# Mutating a minibinder against a Fur family nickel uptake regulator

The target is a Fur family nickel uptake regulator from Actinomycetes.

Target sequence: MAESSLAEMLRSRGLRLTAQRQLILEAVHELGHATPEQVLNAVREVAAGVNITTIYRTLELFEELGLVTHTHLSHGSPTFHSVGEDQHVHLVCRSCKSVSEMDPVLAEPLITALAEQRGFQVDIGHMALFGTCERCGGKQ

Starting binder: SGFKNAVMAKIRTMSPEEGVVYLEKLLFSGLLTPEEKEIIYDLLETVQKYKDGDYEAFYELMQ

Structure prediction before any mutation:
Amino acid sequence: MAESSLAEMLRSRGLRLTAQRQLILEAVHELGHATPEQVLNAVREVAAGVNITTIYRTLELFEELGLVTHTHLSHGSPTFHSVGEDQHVHLVCRSCKSVSEMDPVLAEPLITALAEQRGFQVDIGHMALFGTCERCGGKQ
Amino acid sequence: SGFKNAVMAKIRTMSPEEGVVYLEKLLFSGLLTPEEKEIIYDLLETVQKYKDGDYEAFYELMQ
Repeated sequence: MAESSLAEMLRSRGLRLTAQRQLILEAVHELGHATPEQVLNAVREVAAGVNITTIYRTLELFEELGLVTHTHLSHGSPTFHSVGEDQHVHLVCRSCKSVSEMDPVLAEPLITALAEQRGFQVDIGHMALFGTCERCGGKQ
Repeated sequence: SGFKNAVMAKIRTMSPEEGVVYLEKLLFSGLLTPEEKEIIYDLLETVQKYKDGDYEAFYELMQ
């Protein structure tokens, strides 16, 4: 998003574009999918004094503005990504909690079948599949 | 408030790590008023201080 557009969106809510807000948005964009803790860690590499509450408030603000959104990929913290980024189907290992991504083309037959047979529109950007990864699959 | 008391009672049954996740999910649920969000921000700060070794904040939470 252009910096002037972000500044205008913030101004409409009586807020100012700050270095911290820009760093947080950039961290979400660069990480692709980030928990609040991951955003905090990335921002602290540049601005060591930022606390987690600033991260929470800013992510909530950005979601209200439509700049980011979150998904619940596991029983862990919500993950945030920039609105308009390429969306991926997430593969979540229930054993080791690893998250990987697959080409959404592989989900198209399922998505199409659900739309045709159930009238259900899958939100592919928030789709996650839970299972057991290759590393964990040899353990039972 | 009743909301704060209900949330605190719930997180007292959890580890600090589980409590953070619960509070985060509640905060981003889309269901909270601005006043309720402020309560969750404060609780998140308290639980996070415990994770960072500030046991005084944790004892206050557990009362």

Nothing here was measured: all structures and effects on binding are model predictions.

## Helix 2 and the charged contacts

Problem: Binder V21 rests against target G76, while E24 hydrogen-bonds to target Y56 and S77 and lies against Y56 and P78. What is the expected effect of V21D/E24Q?

Solution: Binding is expected to fall sharply, and no reliable pose emerges. Either the added charge at 21 or the lost charge at 24 could be responsible. The starting design remains the incumbent, the best so far.

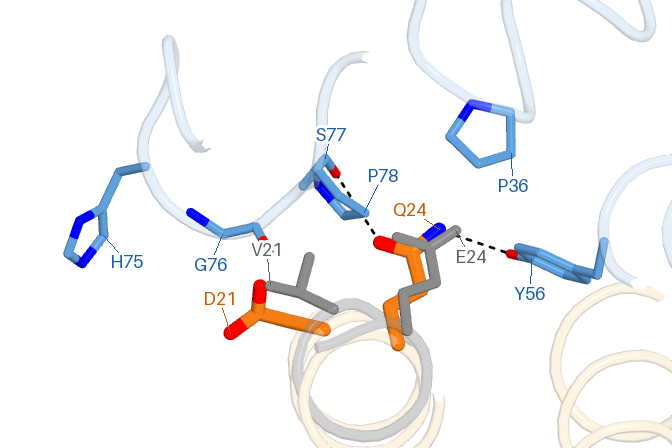
V21D/E24Q near target Y56, G76 and S77, with old side chains gray, new ones orange and target residues blue. The close-ups each come from a single predicted structure, whose polar contacts are dashed; the text follows the consensus of the predictions, so the two can differ.

Problem: Binder V20 only grazes target Y56. Does V20F hurt binding?

Solution: Yes, predicted binding suffers. The ring merely brushes target E37 and Y56. Contacts form elsewhere, including a salt bridge from binder K51 to target E37, but binder F28 loses target L59. The cause is unclear.

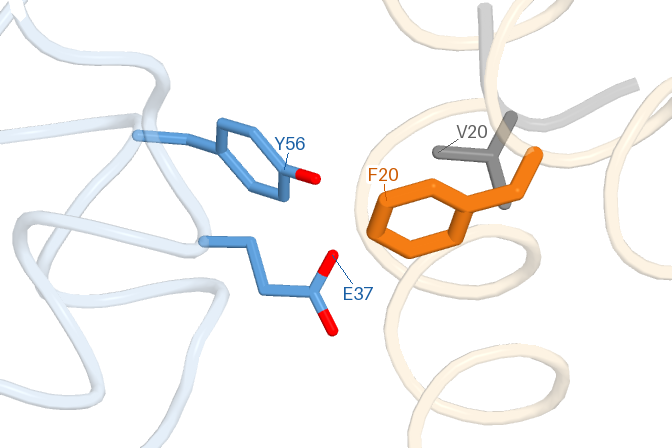
V20F beside target E37 and Y56.

Problem: Binder E38 forms a salt bridge with target R57. Should we expect E38D to boost binding?

Solution: No, expect a decline. The bridge survives, though the shorter aspartate may make it less comfortably.

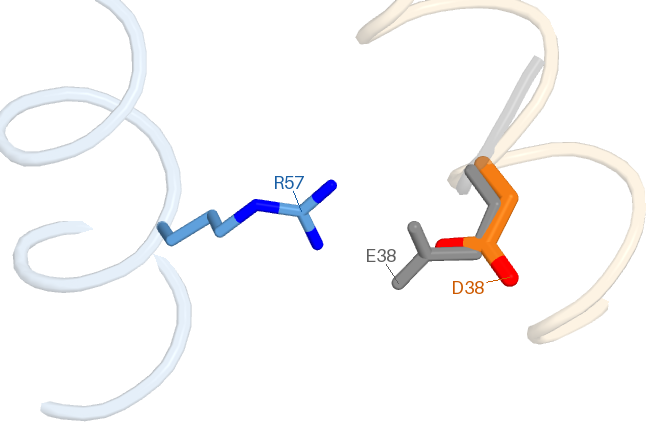
E38D beside target R57.

Problem: Binder K25 leans on target H72 and hydrogen-bonds to the H75 backbone, while E38 pairs with target R57. What should K25V/E38P do?

Solution: It is expected to diminish binding greatly, and the pose becomes uncertain. Valine has no side-chain hydrogen-bond donor, and proline removes a charge and may distort helix 3. Their effects cannot be separated.

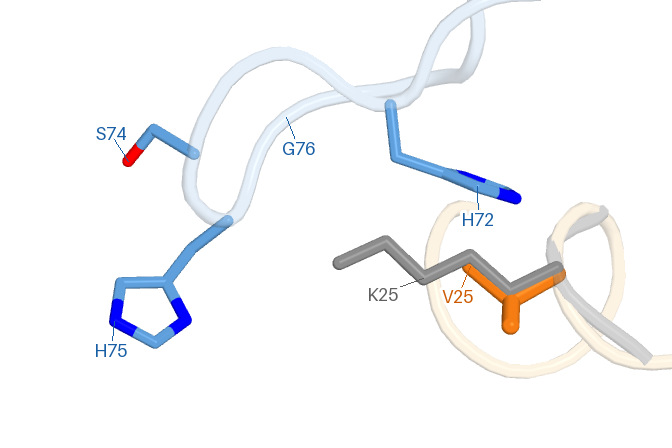
K25V near target H72 and H75.

Problem: Binder E24 hydrogen-bonds to target Y56 and S77. Is E24F harmful?

Solution: Yes, severely, in the prediction. No dependable pose remains, probably because the bulky ring cannot replace those hydrogen bonds.

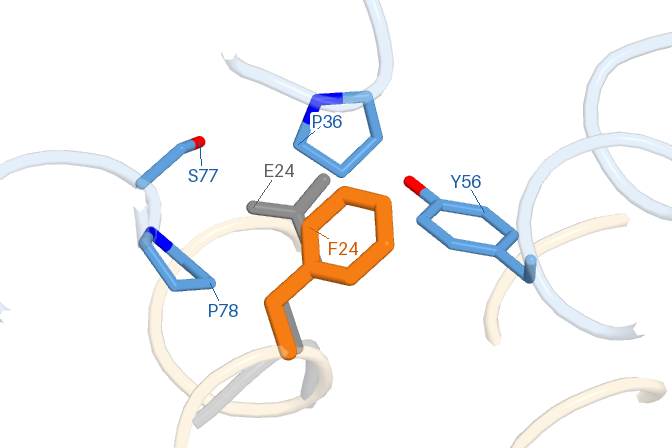
E24F laid onto the earlier pose, near target Y56, S77 and P78.

Problem: Binder F28 nestles against target L59, E60 and F80, and K51 grazes target E37. Is a boost likely from F28Q/K51R?

Solution: No, expect a steep decline, with no settled pose. Putting polar glutamine against a largely hydrophobic patch is a plausible cause, but this mutant does not isolate it.

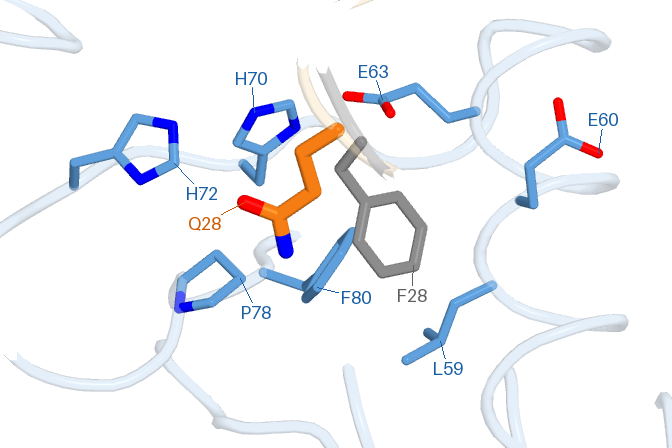
F28Q laid onto the earlier pose, near target L59, E60 and F80.

Problem: Binder V20 makes only glancing contact with target Y56. What is the expected effect of V20K?

Solution: It is expected to enhance binding, and this mutant becomes the incumbent. K20 and binder K51 both form salt bridges with target E37, and binder E45 hydrogen-bonds to target N51, although binder E17 now sits near the like-charged E37. V20F also gained the K51 bridge, so the positive charge at 20 is the likelier benefit.

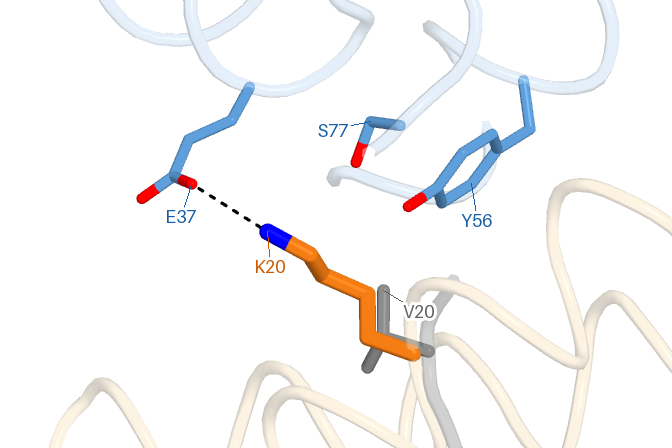
V20K near target E37, Y56 and S77.

Problem: Binder K25 touches target H72 and hydrogen-bonds to the H75 backbone. Does K25R hurt binding?

Solution: No, it is predicted to be essentially neutral, so K25 stays. Arginine keeps the H72 contact and bonds instead to the backbone of target S74 and G76, apparently an even trade.

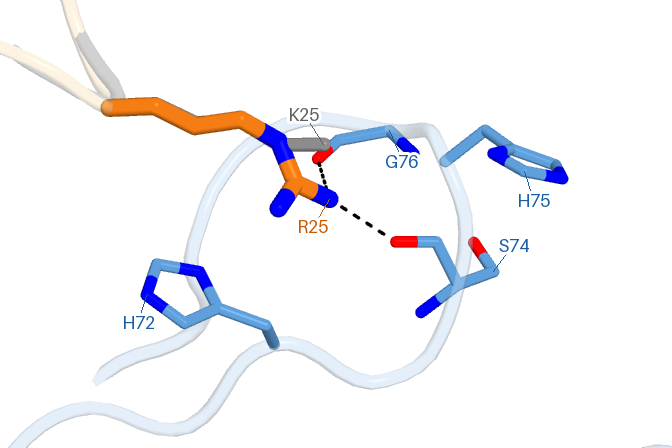
K25R near target H72, S74 and G76.

## Around target Y56

Problem: Binder L44, in helix 3, sits against target Y56. Should L44F boost binding?

Solution: No, expect a large decline. Phenylalanine still touches Y56, but binder E45 and K51 lose their bonds to target N51 and E37. The larger ring may displace the helix.

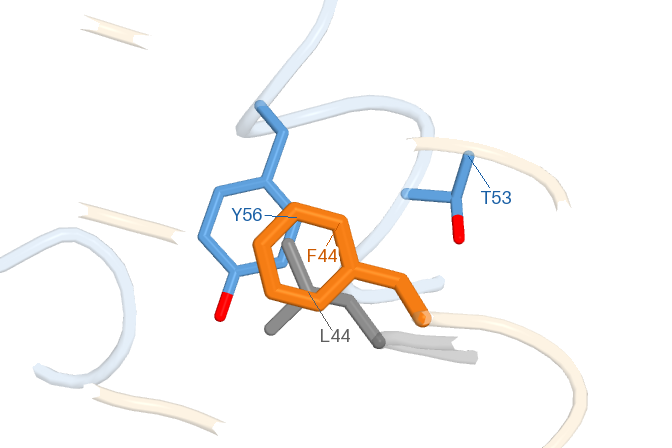
L44F near target T53 and Y56.

Problem: In the incumbent, binder F28 contacts target Y56, L59, E60, H70 and F80, and its backbone hydrogen-bonds to H70. What should F28H do?

Solution: It is expected to weaken binding greatly, leaving no trustworthy pose. Histidine is smaller and more polar, which suggests that this patch needs hydrophobic bulk as well as a ring.

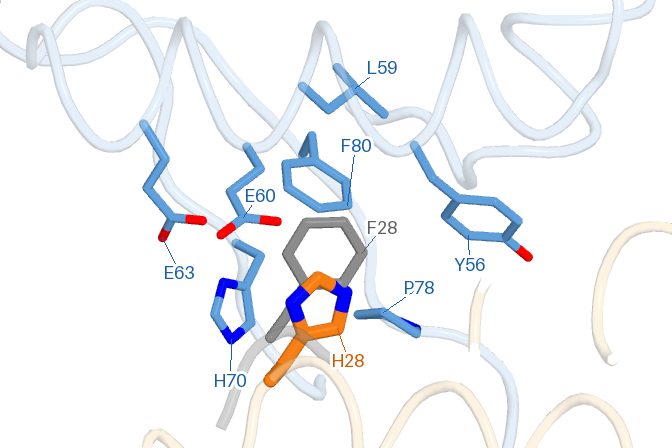
F28H near target Y56, L59, H70 and F80.

Problem: Binder L44 presses on target Y56. Does L44V hurt binding?

Solution: Yes, predicted binding suffers badly. Valine keeps the Y56 contact, yet the same E45 and K51 bonds vanish as with L44F. With larger and smaller residues both costly, leucine's shape probably sets the helix spacing.

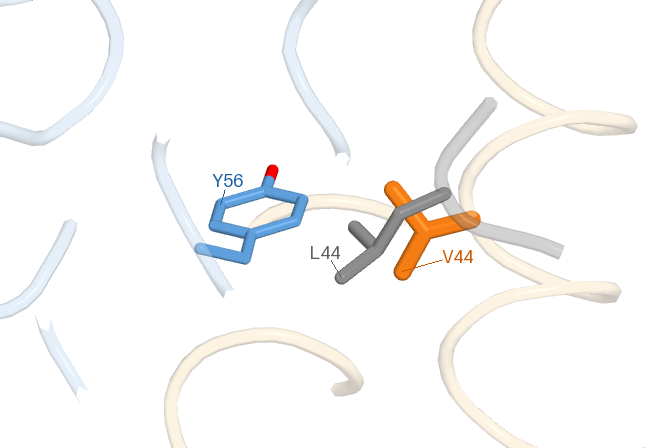
L44V beside target Y56.

Problem: Binder E24 links target Y56 and S77 from within helix 2. Should we expect a boost from E24P?

Solution: No, expect a sharp decline, with no credible pose. Like phenylalanine, proline gives up the side-chain hydrogen bonds, and it may also kink the helix.

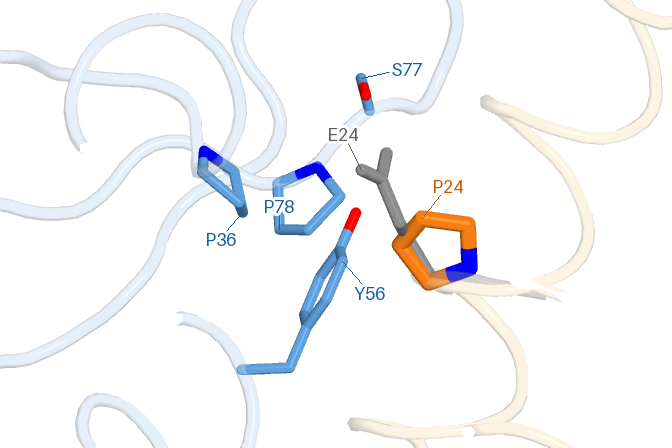
E24P near target Y56, S77 and P78.

## Along helix 3 and the target's loop

Problem: Binder V47, in helix 3, has no lasting contact with the target. What is the expected effect of V47Y?

Solution: It is expected to enhance binding, and the new incumbent carries K20 and Y47. Tyrosine makes no lasting contact either. Binder E17 no longer crowds target E37, which may help, but direct contacts do not explain the gain.

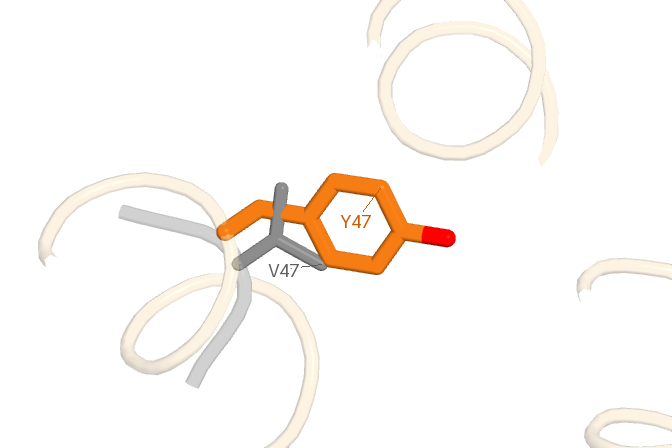
V47Y, with no target residue close enough to draw.

Problem: Binder K25 now simply rests on target H72. Does K25R hurt in this background?

Solution: No, the prediction is essentially neutral again. Arginine keeps H72 and adds a hydrogen bond to the target's G76 backbone, seemingly of little value. K25 stays.

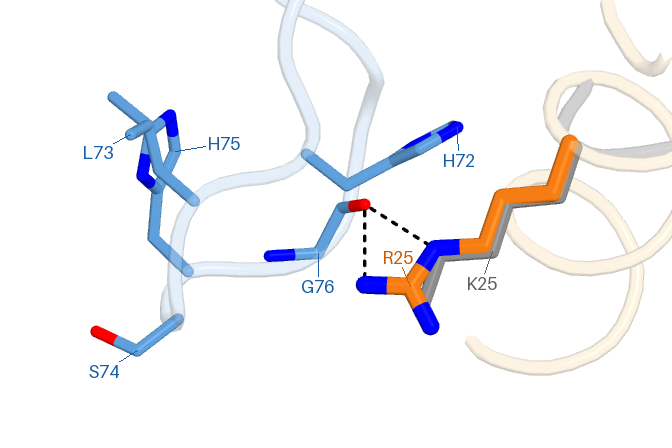
K25R near target H72 and G76.

Problem: Binder E45 hydrogen-bonds to target N51 and touches T53. Should E45W boost binding?

Solution: No, expect little change, so E45 stays. Tryptophan keeps T53 but loses the hydrogen bond. That bond may be dispensable, so its loss alone probably does not explain the L44 mutants.

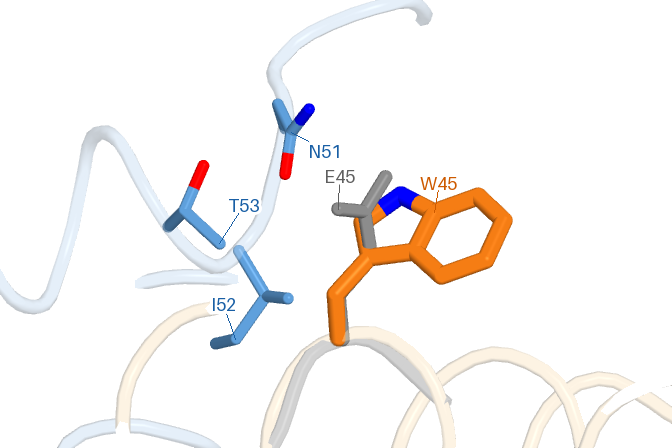
E45W near target N51 and T53.

Problem: Binder Q48 lies against target L40 and I52. What should Q48R do?

Solution: It is expected to diminish binding. Arginine keeps only I52, binder E45 loses target N51 and T53, and binder D52 loses its salt bridge with target R44. A positive charge near R44 may push this end of the helix away.

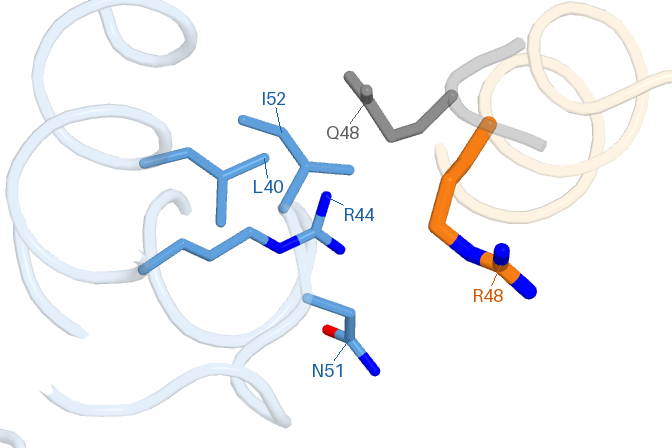
Q48R near target L40, R44 and I52.

Problem: Binder E38 pairs with target R57. Does E38F hurt binding?

Solution: Yes, predicted binding suffers. The ring lies against R57 but cannot form a salt bridge. Taken with E38D, this suggests that both charge and reach matter.

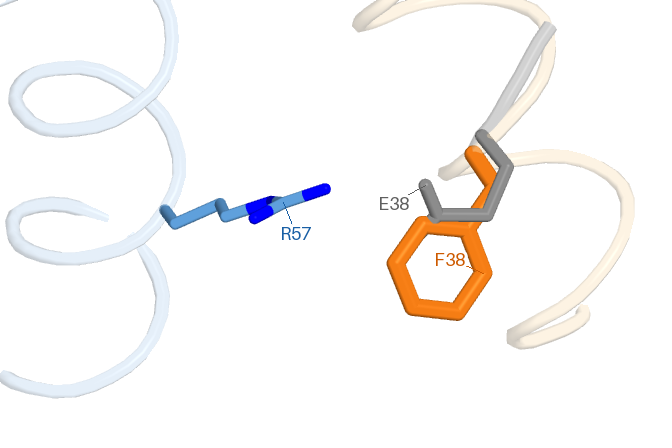
E38F beside target R57.

Problem: Binder V21 touches target G76 and S77, while K51 rests against target E37 in a salt bridge. Should we expect V21A/K51R to boost binding?

Solution: Yes, a boost is predicted, and both mutations are kept. A21 touches only G76, R51 retains the bridge, and binder E24 now also presses against target S77. Alanine may let the loop settle closer, but neither mutation is tested alone.

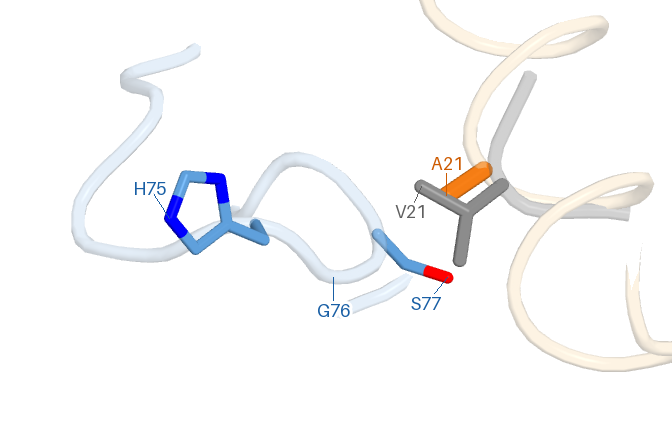
V21A near target G76 and S77.

## What the target wants

The best design overall is V20K/V21A/V47Y/K51R. It is predicted to bind far better than the start, with a confidently modelled interface.

Final binder: SGFKNAVMAKIRTMSPEEGKAYLEKLLFSGLLTPEEKEIIYDLLETYQKYRDGDYEAFYELMQ

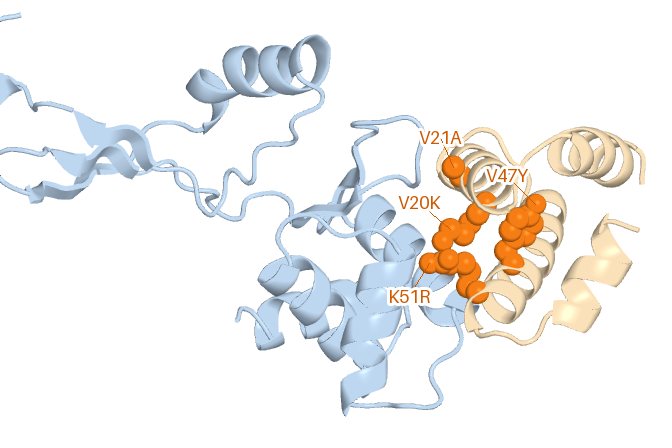
The final complex, with the target pale blue, the binder pale orange and the mutated side chains as orange spheres.

The predictions favor a binder that surrounds target Y56 and meets the nearby charges. At the center, they favor glutamate at binder position 24 to hydrogen-bond with target Y56 and S77, phenylalanine at 28 to cover target L59 and F80, and leucine at 44 against Y56. Binder L27 and Y41 also touch Y56, and binder K37 pairs with target E60, though none of these is mutated.

Around that center, the predictions favor positive residues at binder positions 20 and 51 facing target E37, glutamate at 38 for target R57, and glutamine over arginine at 48, where it sits against target L40 and I52. Alanine suits 21, at least alongside R51, and tyrosine is preferred to valine at 47 for uncertain reasons. Position 25 tolerates lysine or arginine, and 45 glutamate or tryptophan.

The changes predicted to cost most are losing the glutamate at 24, making 28 polar, resizing 44 and putting proline into the contact helices. Phenylalanine at 20, aspartate or phenylalanine at 38, and arginine at 48 are also disfavored.